Student: The target is glutamyl-tRNA amidotransferase from Candidatus Cloacimonadota, possibly one domain of it: MMINRISEDIKKALKNKEKDRLLVLRSLKSALKNREIELGRELSEEESIALFQSQVKKRQQAIELYVRGNRPELAEQEKKEIKIIESYLPKPLSPDEMEKEAEKVIAELEAKTMKDMGKVMKTLTAKLGSRADGKILSGIVRNKLSG

The starting minibinder is: SPERAEFVIQAARVIASLYPDMPGSPPEVRRARERLARIAGISPEELDERLSPREQRRYPVILRRLEALQ

Here is the predicted structure of the unmutated complex.
Amino acid sequence: MMINRISEDIKKALKNKEKDRLLVLRSLKSALKNREIELGRELSEEESIALFQSQVKKRQQAIELYVRGNRPELAEQEKKEIKIIESYLPKPLSPDEMEKEAEKVIAELEAKTMKDMGKVMKTLTAKLGSRADGKILSGIVRNKLSG
Amino acid sequence: SPERAEFVIQAARVIASLYPDMPGSPPEVRRARERLARIAGISPEELDERLSPREQRRYPVILRRLEALQ
């Protein structure tokens, strides 16, 4: 369970005096606990992954803010924190892996034209979640359905 | 400048959302409030008006993040 991994890693970061890492890990544990309270149950592994991915997206938004504000040093700090969070996430699919999954779903749905794009993307998004870049995936599907 | 104030407000909202478990004590909040207002170039009252009470309680962590690289 993700929350147990985070709690153990907090203990290690505290023992090793890793202040920056500890700050990130405590924020992740708080987000997990808050979500469990909202739901009234423990999170699944998939739900914990989705929560961590939202934490990455928030930091990516912070990076854009800091770059526009001419504060690139703040953006670099966020990039370091993103790397810590990403160490808990499964590897994203490569374009080749996404293409193979797209081919499978297109075949399963007997999709042939762009009219089928919506149902193909719905099925792929449900199957792959955030492991697939939606822009890359949609480009792959569009290419296969238009010719 | 209006650009500096907007940057600080937007940064405060993002930072508060990232560190929900780090509220400051009342004296820490008051001190951070004054410093953040100076950074933003606005009054402390205007800073408070732009942010929620939850965000205000996180003024110390917001300040620490914005000052860490000065």
């Amino acid at each position: 369970m993700m929350i147990n991994r985070i709690s153990e890693d907090i203990k290690k970061a505290l023992k090793n005096k890793e202040k920056d890492r500890l700050l990130v890990l405590r924020s992740l544990k708080s987000a997990l606990k808050n979500r469990e309270i909202e739901l009234g149950r423990e999170l699944s592994e998939e739900e914990s992954i989705a929560l961590f991915q939202s934490q990455v997206k928030k930091r990516q938004q912070a990076i854009e803010l800091y770059v526009r504000g001419n504060r690139p040093e703040l953006a670099e700090q966020e990039k370091k924190e993103i790397k810590i969070i990403e160490s808990y996430l499964p590897k994203p699919l490569s374009p080749d892996e996404m293409e193979k999954e797209a081919e499978k779903v297109i075949a399963e749905l007997e999709a042939k034209t762009m009219k089928d794009m919506g149902k193909v993307m719905k099925t792929l998004t449900a199957k792959l979640g955030s492991r697939a870049d939606g822009k890359i995936l949609s480009g792959i599907v569009r290419n296969k359905l238009s010719g | 400048s209006p650009e500096r104030a907007e940057f600080v407000i937007q940064a405060a909202r993002v930072i508060a959302s990232l560190y929900p478990d780090m509220p400051g004590s009342p004296p820490e909040v008051r001190r951070a409030r004054e410093r953040l207002a100076r950074i933003a170039g606005i009054s402390p009252e205007e800073l408070d008006e732009r942010l929620s009470p939850r965000e205000q309680r996180r003024y110390p962590v917001i300040l620490r993040r914005l000052e860490a690289l000065q």

Every structure and binding outcome here comes from computation rather than experiment.

The first candidate changes binder serine 17 to alanine, arginine 65 to tyrosine and glutamine 70 to tyrosine. Arg65 forms salt bridges with target Glu78 and Glu81, while the others only graze the target. How does it stack up against the starting design?

Tutor: Far behind in predicted binding, with no reliable placement on the target. Tyrosine may suit that acidic patch poorly, but no single substitution can be blamed. The starting design remains the parent.

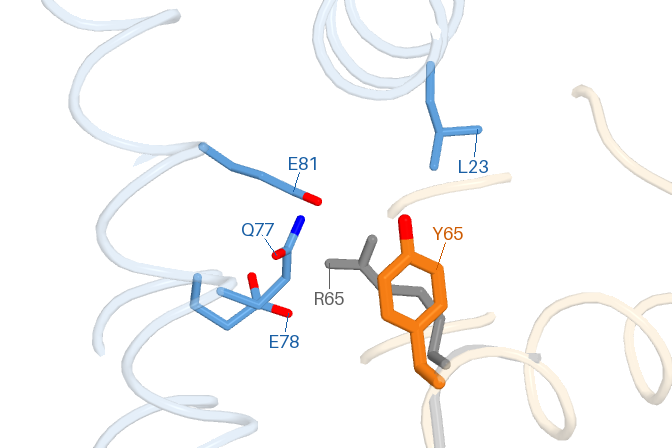
Arginine 65 to tyrosine, overlaid on the parent's pose near target Glu78 and Glu81, with the old side chain gray, the new orange and target residues blue. In every panel, a dashed line is a polar contact in that particular model; the text follows the consensus of the predictions, so the two can differ.

Student: Next come leucine 18 to glutamate, leucine 69 to tyrosine and glutamine 70 to tryptophan. Leu18 rests against target Lys58 and Arg59, Leu69 meets target Glu73 and Leu74, and Gln70 grazes target Arg71. Are these tolerated?

Tutor: Yes, predicted affinity is about unchanged, so the parent stays. Both new rings contact target Arg71. Glu18 still meets target Arg59 but approaches target Glu78 and Glu81, so repulsion may offset the added packing.

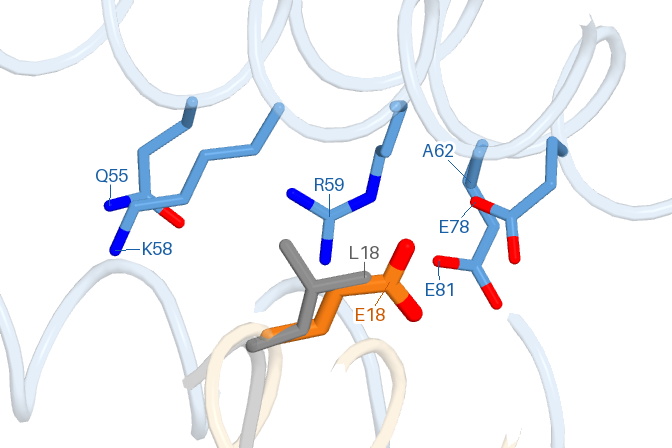
Leucine 18 to glutamate, with target Lys58, Arg59, Glu78 and Glu81.

Student: Take alanine 11 to leucine, tyrosine 19 to phenylalanine and methionine 22 to glutamate. Ala11 skims target Leu65 and Tyr66. Tyr19 touches target Leu23 and Ser27 and hydrogen-bonds to target Glu81, while Met22 also touches Leu23. Does the binder attach better?

Tutor: No, about as before in the model, and the parent stays. Leu11 packs against target Ala62, Leu65 and Tyr66, Phe19 keeps only target Ser27, and Glu22 has no lasting contact. Gains and losses may cancel.

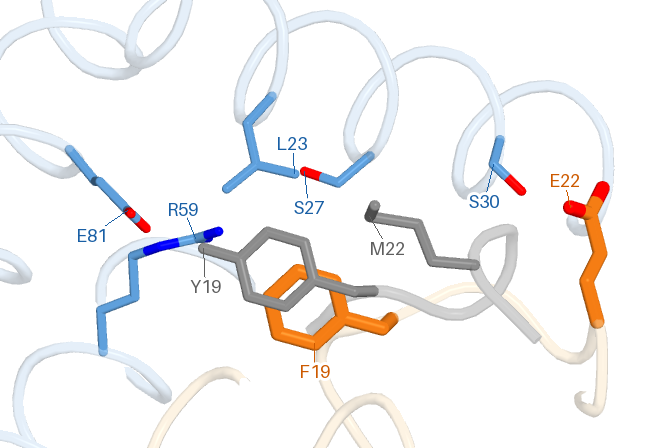
Tyrosine 19 to phenylalanine and methionine 22 to glutamate, with target Leu23, Ser27 and Glu81.

Student: Now valine 14 to leucine, leucine 18 to isoleucine, methionine 22 to phenylalanine and alanine 68 to arginine. On the target, Val14 touches Ala62, Leu18 touches Lys58 and Arg59, Met22 touches Leu23, and Ala68 has no regular partner. The predicted consequence?

Tutor: Improvement. This becomes the parent. Leu14 spans target Gln61, Ala62 and Leu65, Ile18 keeps the same partners, Phe22 meets target Arg26, and Arg68 makes only glancing contact. Leucine's broader coverage plausibly helps, though its effect is not isolated.

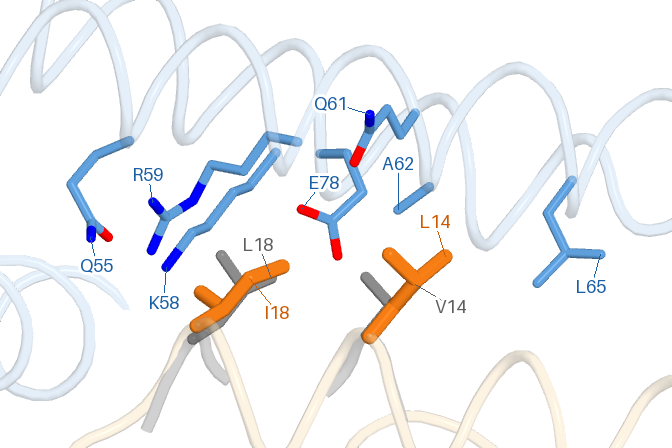
Leucine 18 to isoleucine and valine 14 to leucine, with target Lys58, Arg59, Gln61, Ala62 and Leu65.

Student: Consider phenylalanine 7 to methionine, tyrosine 19 to leucine, phenylalanine 22 to leucine and arginine 68 to asparagine. Phe7 lies against target Leu65, Tyr66, Gly69 and Arg71, and the other two rings cover target Leu23, Arg26 and Ser27. Which way does binding move?

Tutor: Downward, by prediction, so the parent stays. Met7 keeps only target Leu65 and Tyr66, and both new leucines largely lose contact. These side chains probably cover less surface than the three rings.

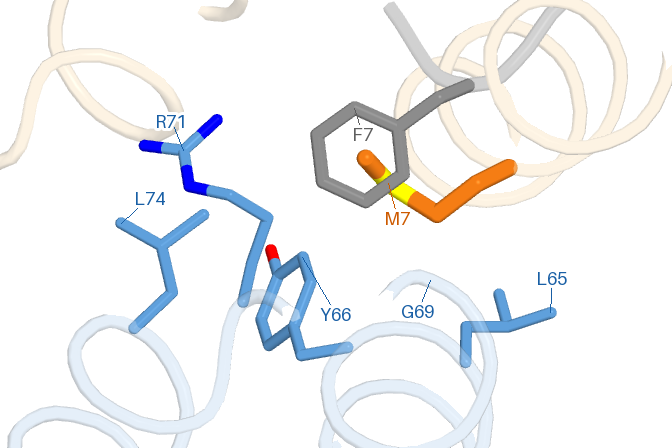
Phenylalanine 7 to methionine, with target Leu65, Tyr66, Gly69 and Arg71.

Student: What about leucine 14 to arginine alone, where leucine touches target Gln61, Ala62 and Leu65? How does it compare with the parent?

Tutor: Behind it in predicted binding, and it is dropped. Arginine touches the same residues, so the contacts alone don't explain this. A charged group may be costly beside nonpolar alanine and leucine.

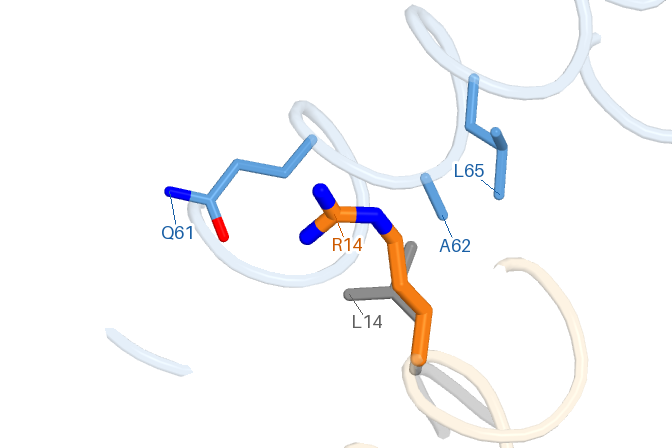
Leucine 14 to arginine, with target Gln61, Ala62 and Leu65.

Student: Another candidate has phenylalanine 7 to leucine, tyrosine 19 to histidine, proline 20 to arginine and arginine 68 to glutamate. Phe7 and Tyr19 hold their patches around target Tyr66 and Ser27, Pro20 brushes target Ser30, and Arg68 brushes target Arg71 and Glu73. Is affinity preserved?

Tutor: No, predicted affinity falls sharply, and the parent stays. The model finds no dependable binding position. Disturbing both aromatic contacts is a possible cause.

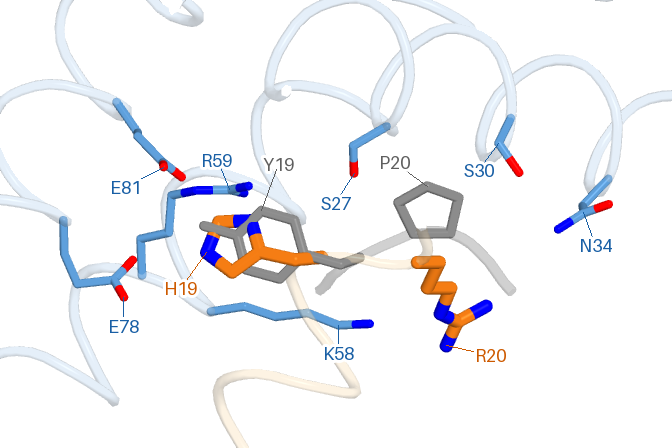
Tyrosine 19 to histidine and proline 20 to arginine, with target Ser27, Ser30 and Glu81.

Student: Then leucine 69 to glycine. In this parent, Leu69 has no persistent target contact. Does the binder attach better?

Tutor: Yes, it is predicted to, and this becomes the parent. Glycine has no persistent contact either, so its contacts offer no explanation. Its flexibility might let the binder's tail settle more favorably.

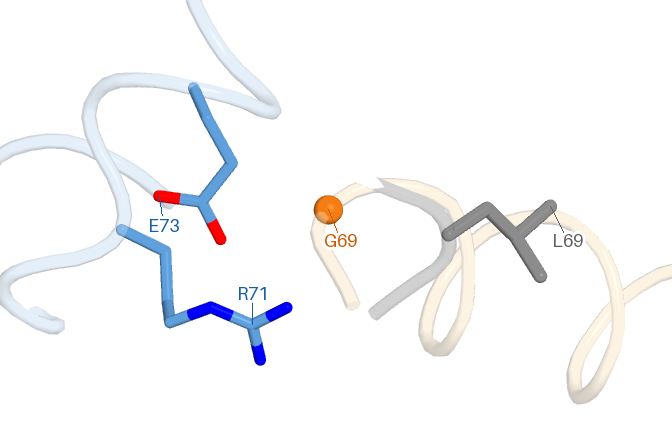
Leucine 69 to glycine, with the old binder overlaid on the new pose near target Arg71 and Glu73.

Student: Next are phenylalanine 7 to leucine, arginine 65 to tyrosine, arginine 68 to glutamate and glycine 69 to glutamine. Phe7 and Arg65 have their original partners, and binder Arg68 now forms a salt bridge with target Asp20 and touches target Gln77. A verdict on the predicted effect?

Tutor: Decline. It is a large one, and the parent stays. With no trustworthy pose, the cause is uncertain, but losing the Phe7 ring while removing positive charge near target acids could contribute.

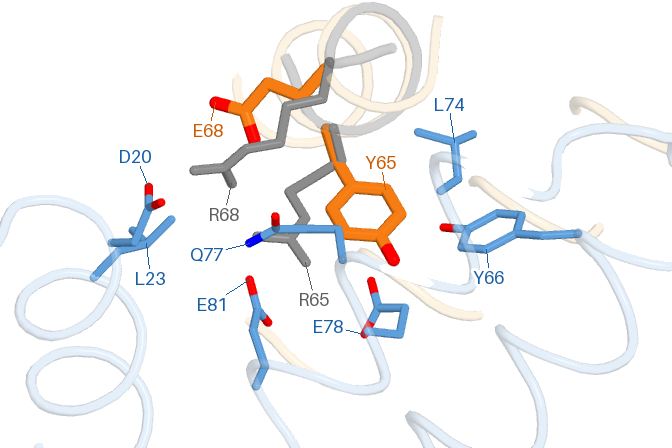
Arginine 65 to tyrosine and arginine 68 to glutamate, overlaid on the parent's pose near target Asp20, Glu78 and Glu81.

Student: Now phenylalanine 7 to glutamine, aspartate 21 to lysine, leucine 66 to aspartate and glycine 69 to histidine. Phe7 covers the patch around target Tyr66, Asp21 hydrogen-bonds to target Ser30, and Leu66 has a backbone hydrogen bond with target Arg71. Where does binding go?

Tutor: Steeply downward in the prediction, leaving the parent in place. No convincing complex emerges. Making two hydrophobic positions polar may weaken the interface or the binder's own fold.

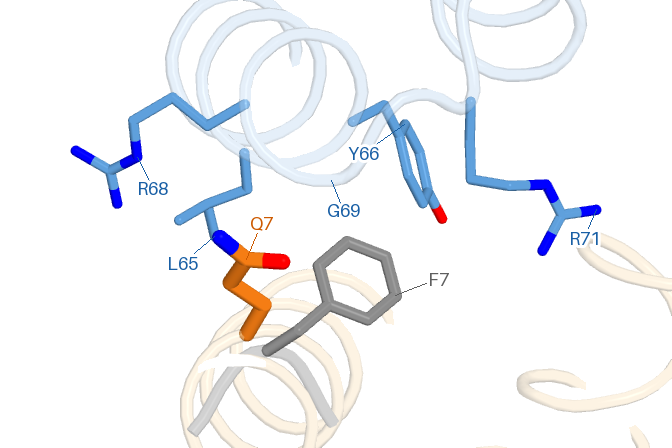
Phenylalanine 7 to glutamine, with target Leu65, Tyr66, Gly69 and Arg71.

Student: Take glutamine 10 to threonine, alanine 11 to isoleucine, leucine 14 to phenylalanine and arginine 65 to valine. The first three sit around target Leu65, while binder Arg65 pairs with target Glu78 and Glu81. How does this stack up?

Tutor: Far behind the parent in modelled binding, so it is dropped. Ile11 gains packing, but Phe14 keeps only target Gln61, Phe7 loses target Leu65, and Val65 cannot form salt bridges. Crowding along the binder's first helix and a nonpolar residue by the acids may both hurt.

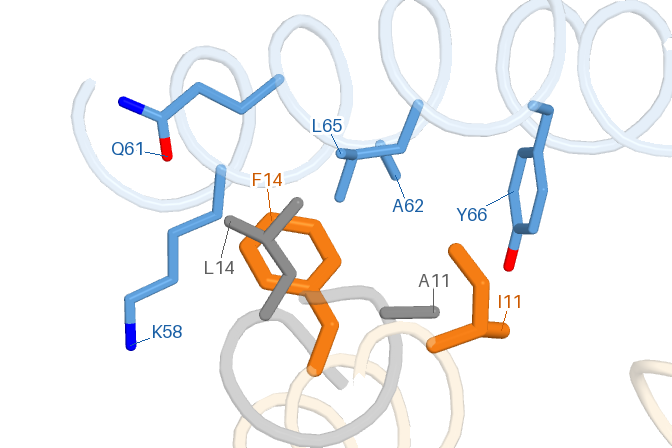
Leucine 14 to phenylalanine and alanine 11 to isoleucine, with target Gln61, Ala62, Leu65 and Tyr66.

Student: Glutamate 34 to arginine changes a residue in the binder's second helix with no regular target partner. Is it tolerated?

Tutor: Yes, with predicted affinity about unchanged, and the parent stays. Tyr19 loses target Leu23, but Arg34 finds no partner either, which probably explains why reversing the charge matters little.

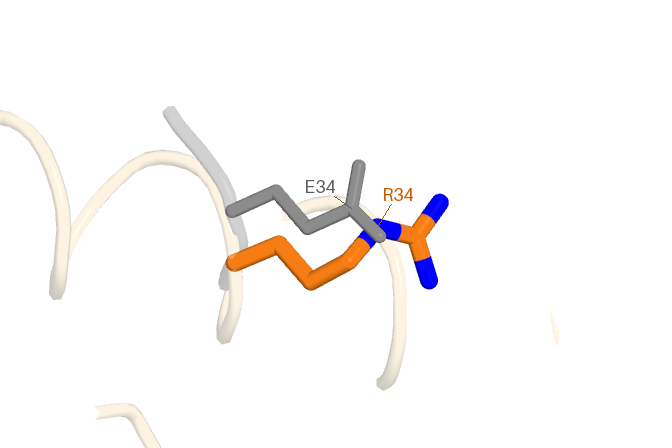
Glutamate 34 to arginine, with no target residue close enough to draw.

Student: Consider serine 17 to alanine, aspartate 21 to glycine and valine 61 to isoleucine. Ser17 has packing and a backbone hydrogen bond with target Lys58, Asp21 hydrogen-bonds to target Ser30, and Val61 has no lasting contact. Does the binder attach better?

Tutor: Yes, according to the model, and this becomes the parent. Both hydrogen bonds go, but Ala17 still rests on target Lys58 and Phe22 gains target Ser27. Ile61 has no lasting contact. Glycine may help the loop settle, though the three effects cannot be separated.

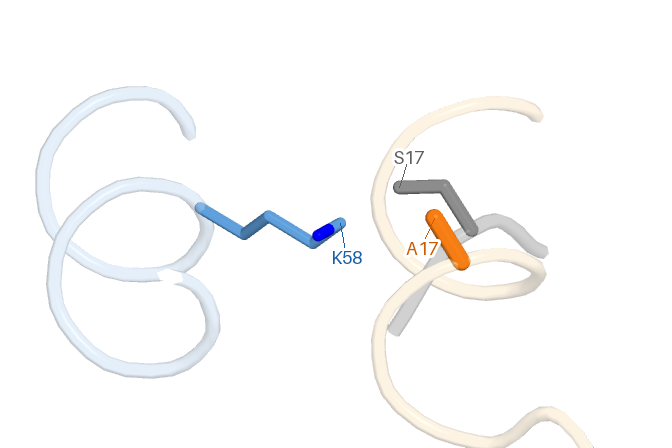
Serine 17 to alanine, with target Lys58.

Student: Arginine 65 to glutamine alone replaces the salt-bridge partner of target Glu78 and Glu81. The predicted consequence?

Tutor: None. The parent stays. Gln65 only skims those acids, but binder Arg68 gains a salt bridge with target Glu81 and may compensate. Lost salt bridges alone therefore seem insufficient to explain the earlier declines involving position 65.

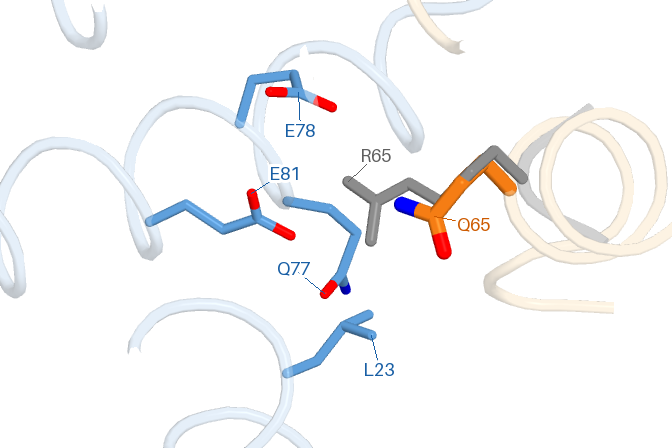
Arginine 65 to glutamine, with target Leu23, Gln77, Glu78 and Glu81.

Student: Next, isoleucine 18 to leucine, proline 20 to alanine and glycine 21 to aspartate. Ile18 touches target Lys58 and Arg59, Pro20 now rests on target Ser30 and Ala31, and Gly21 grazes that serine. Which way does binding move?

Tutor: Predicted binding stays flat, and the parent is kept. Leu18 has the same partners, Ala20 loses contact, and Asp21 hydrogen-bonds to target Ser30 and Asn34. The new bonds may balance the lost proline packing.

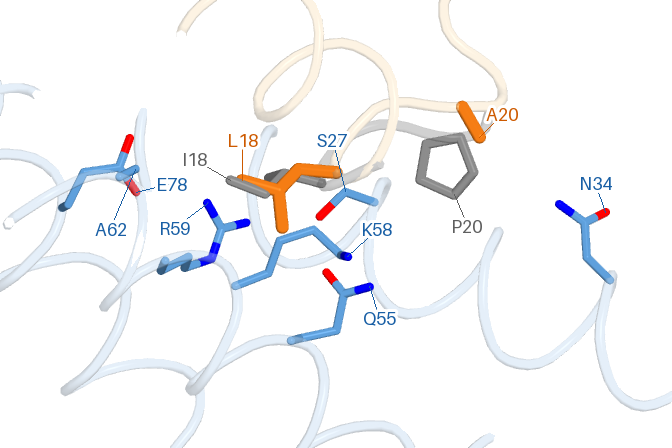
Isoleucine 18 to leucine and proline 20 to alanine, with target Ser27, Asn34, Lys58 and Arg59.

Student: Now alanine 11 to serine, leucine 14 to arginine and tyrosine 19 to threonine. On the target, Ala11 skims Leu65 and Tyr66, Leu14 touches Gln61 and Ala62, and Tyr19 engages Leu23, Ser27 and Glu81. How does this compare with the parent?

Tutor: Far behind in predicted binding, so it is dropped. Arg14 adds a hydrogen bond to target Gln61, but Thr19 disengages and Phe22 loses target Leu23, Arg26 and Ser27. The ring at 19 may help position the surrounding loop, and arginine at 14 is already disfavored on its own.

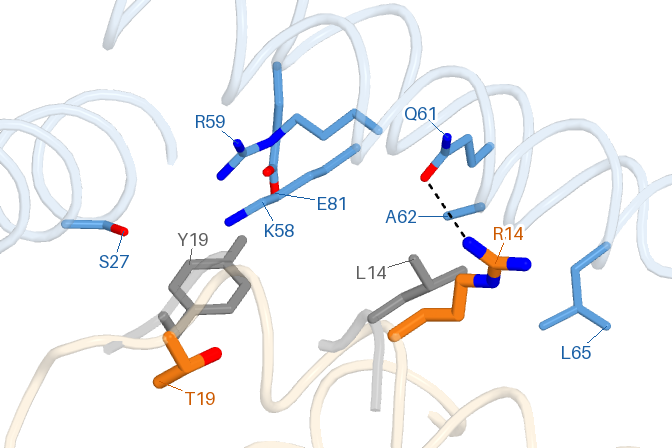
Leucine 14 to arginine and tyrosine 19 to threonine, with target Ser27, Gln61, Ala62 and Glu81.

Student: What about arginine 68 to glutamate? Binder Arg68 has a salt bridge with target Asp20, a backbone hydrogen bond with target Arg71, and packing and a hydrogen bond with target Gln77. Is it tolerated?

Tutor: Yes, computed affinity is about the same, and the parent stays. Glu68 gives up those interactions and sits near the like charge of target Asp20, so the contacts don't explain the result.

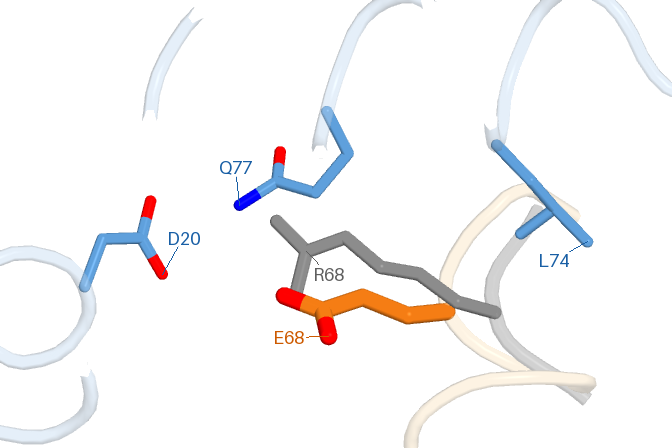
Arginine 68 to glutamate, with target Asp20, Leu74 and Gln77.

Student: Which design comes out best overall?

Tutor: The current parent, carrying Leu14, Ala17, Ile18, Gly21, Phe22, Ile61, Arg68 and Gly69. Its interface is confidently modelled, and its predicted binding is far better than the starting design's: SPERAEFVIQAARLIAAIYPGFPGSPPEVRRARERLARIAGISPEELDERLSPREQRRYPIILRRLERGQ

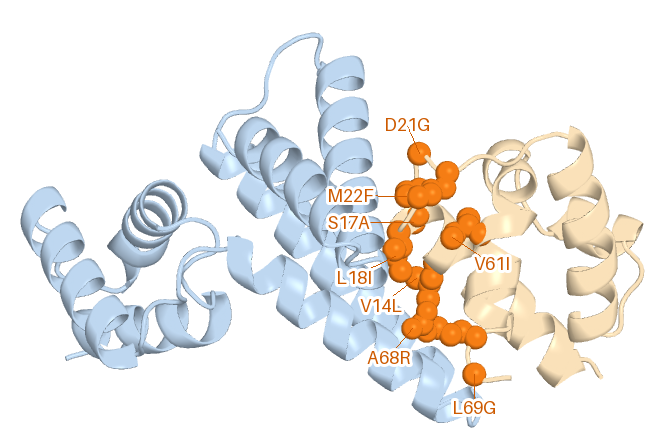
The whole final complex, with the target pale blue, the binder pale orange and side chains that differ from the start as orange spheres.

Student: What does this target want from a binder?

Tutor: The predictions favor mostly hydrophobic packing from the binder's first helix: Phe7 against target Leu65, Tyr66, Gly69 and Arg71, Leu14 against target Gln61 and Ala62, and isoleucine or leucine at 18 against target Lys58 and Arg59. Binder Gln10 and Ala17 add to that face. In the following loop, they favor tyrosine or perhaps phenylalanine at 19 and phenylalanine at 22, covering target Leu23, Arg26 and Ser27.

Near target Glu78 and Glu81, they favor a long polar side chain at binder position 65, either arginine or glutamine. Glycine is favored at binder position 69, while binder Arg68 is replaceable despite its contacts.

The predictions argue against arginine at 14. They also discourage losing the ring at 7, smaller residues at 19, and tyrosine or valine at 65, although those warnings rest on combined substitutions.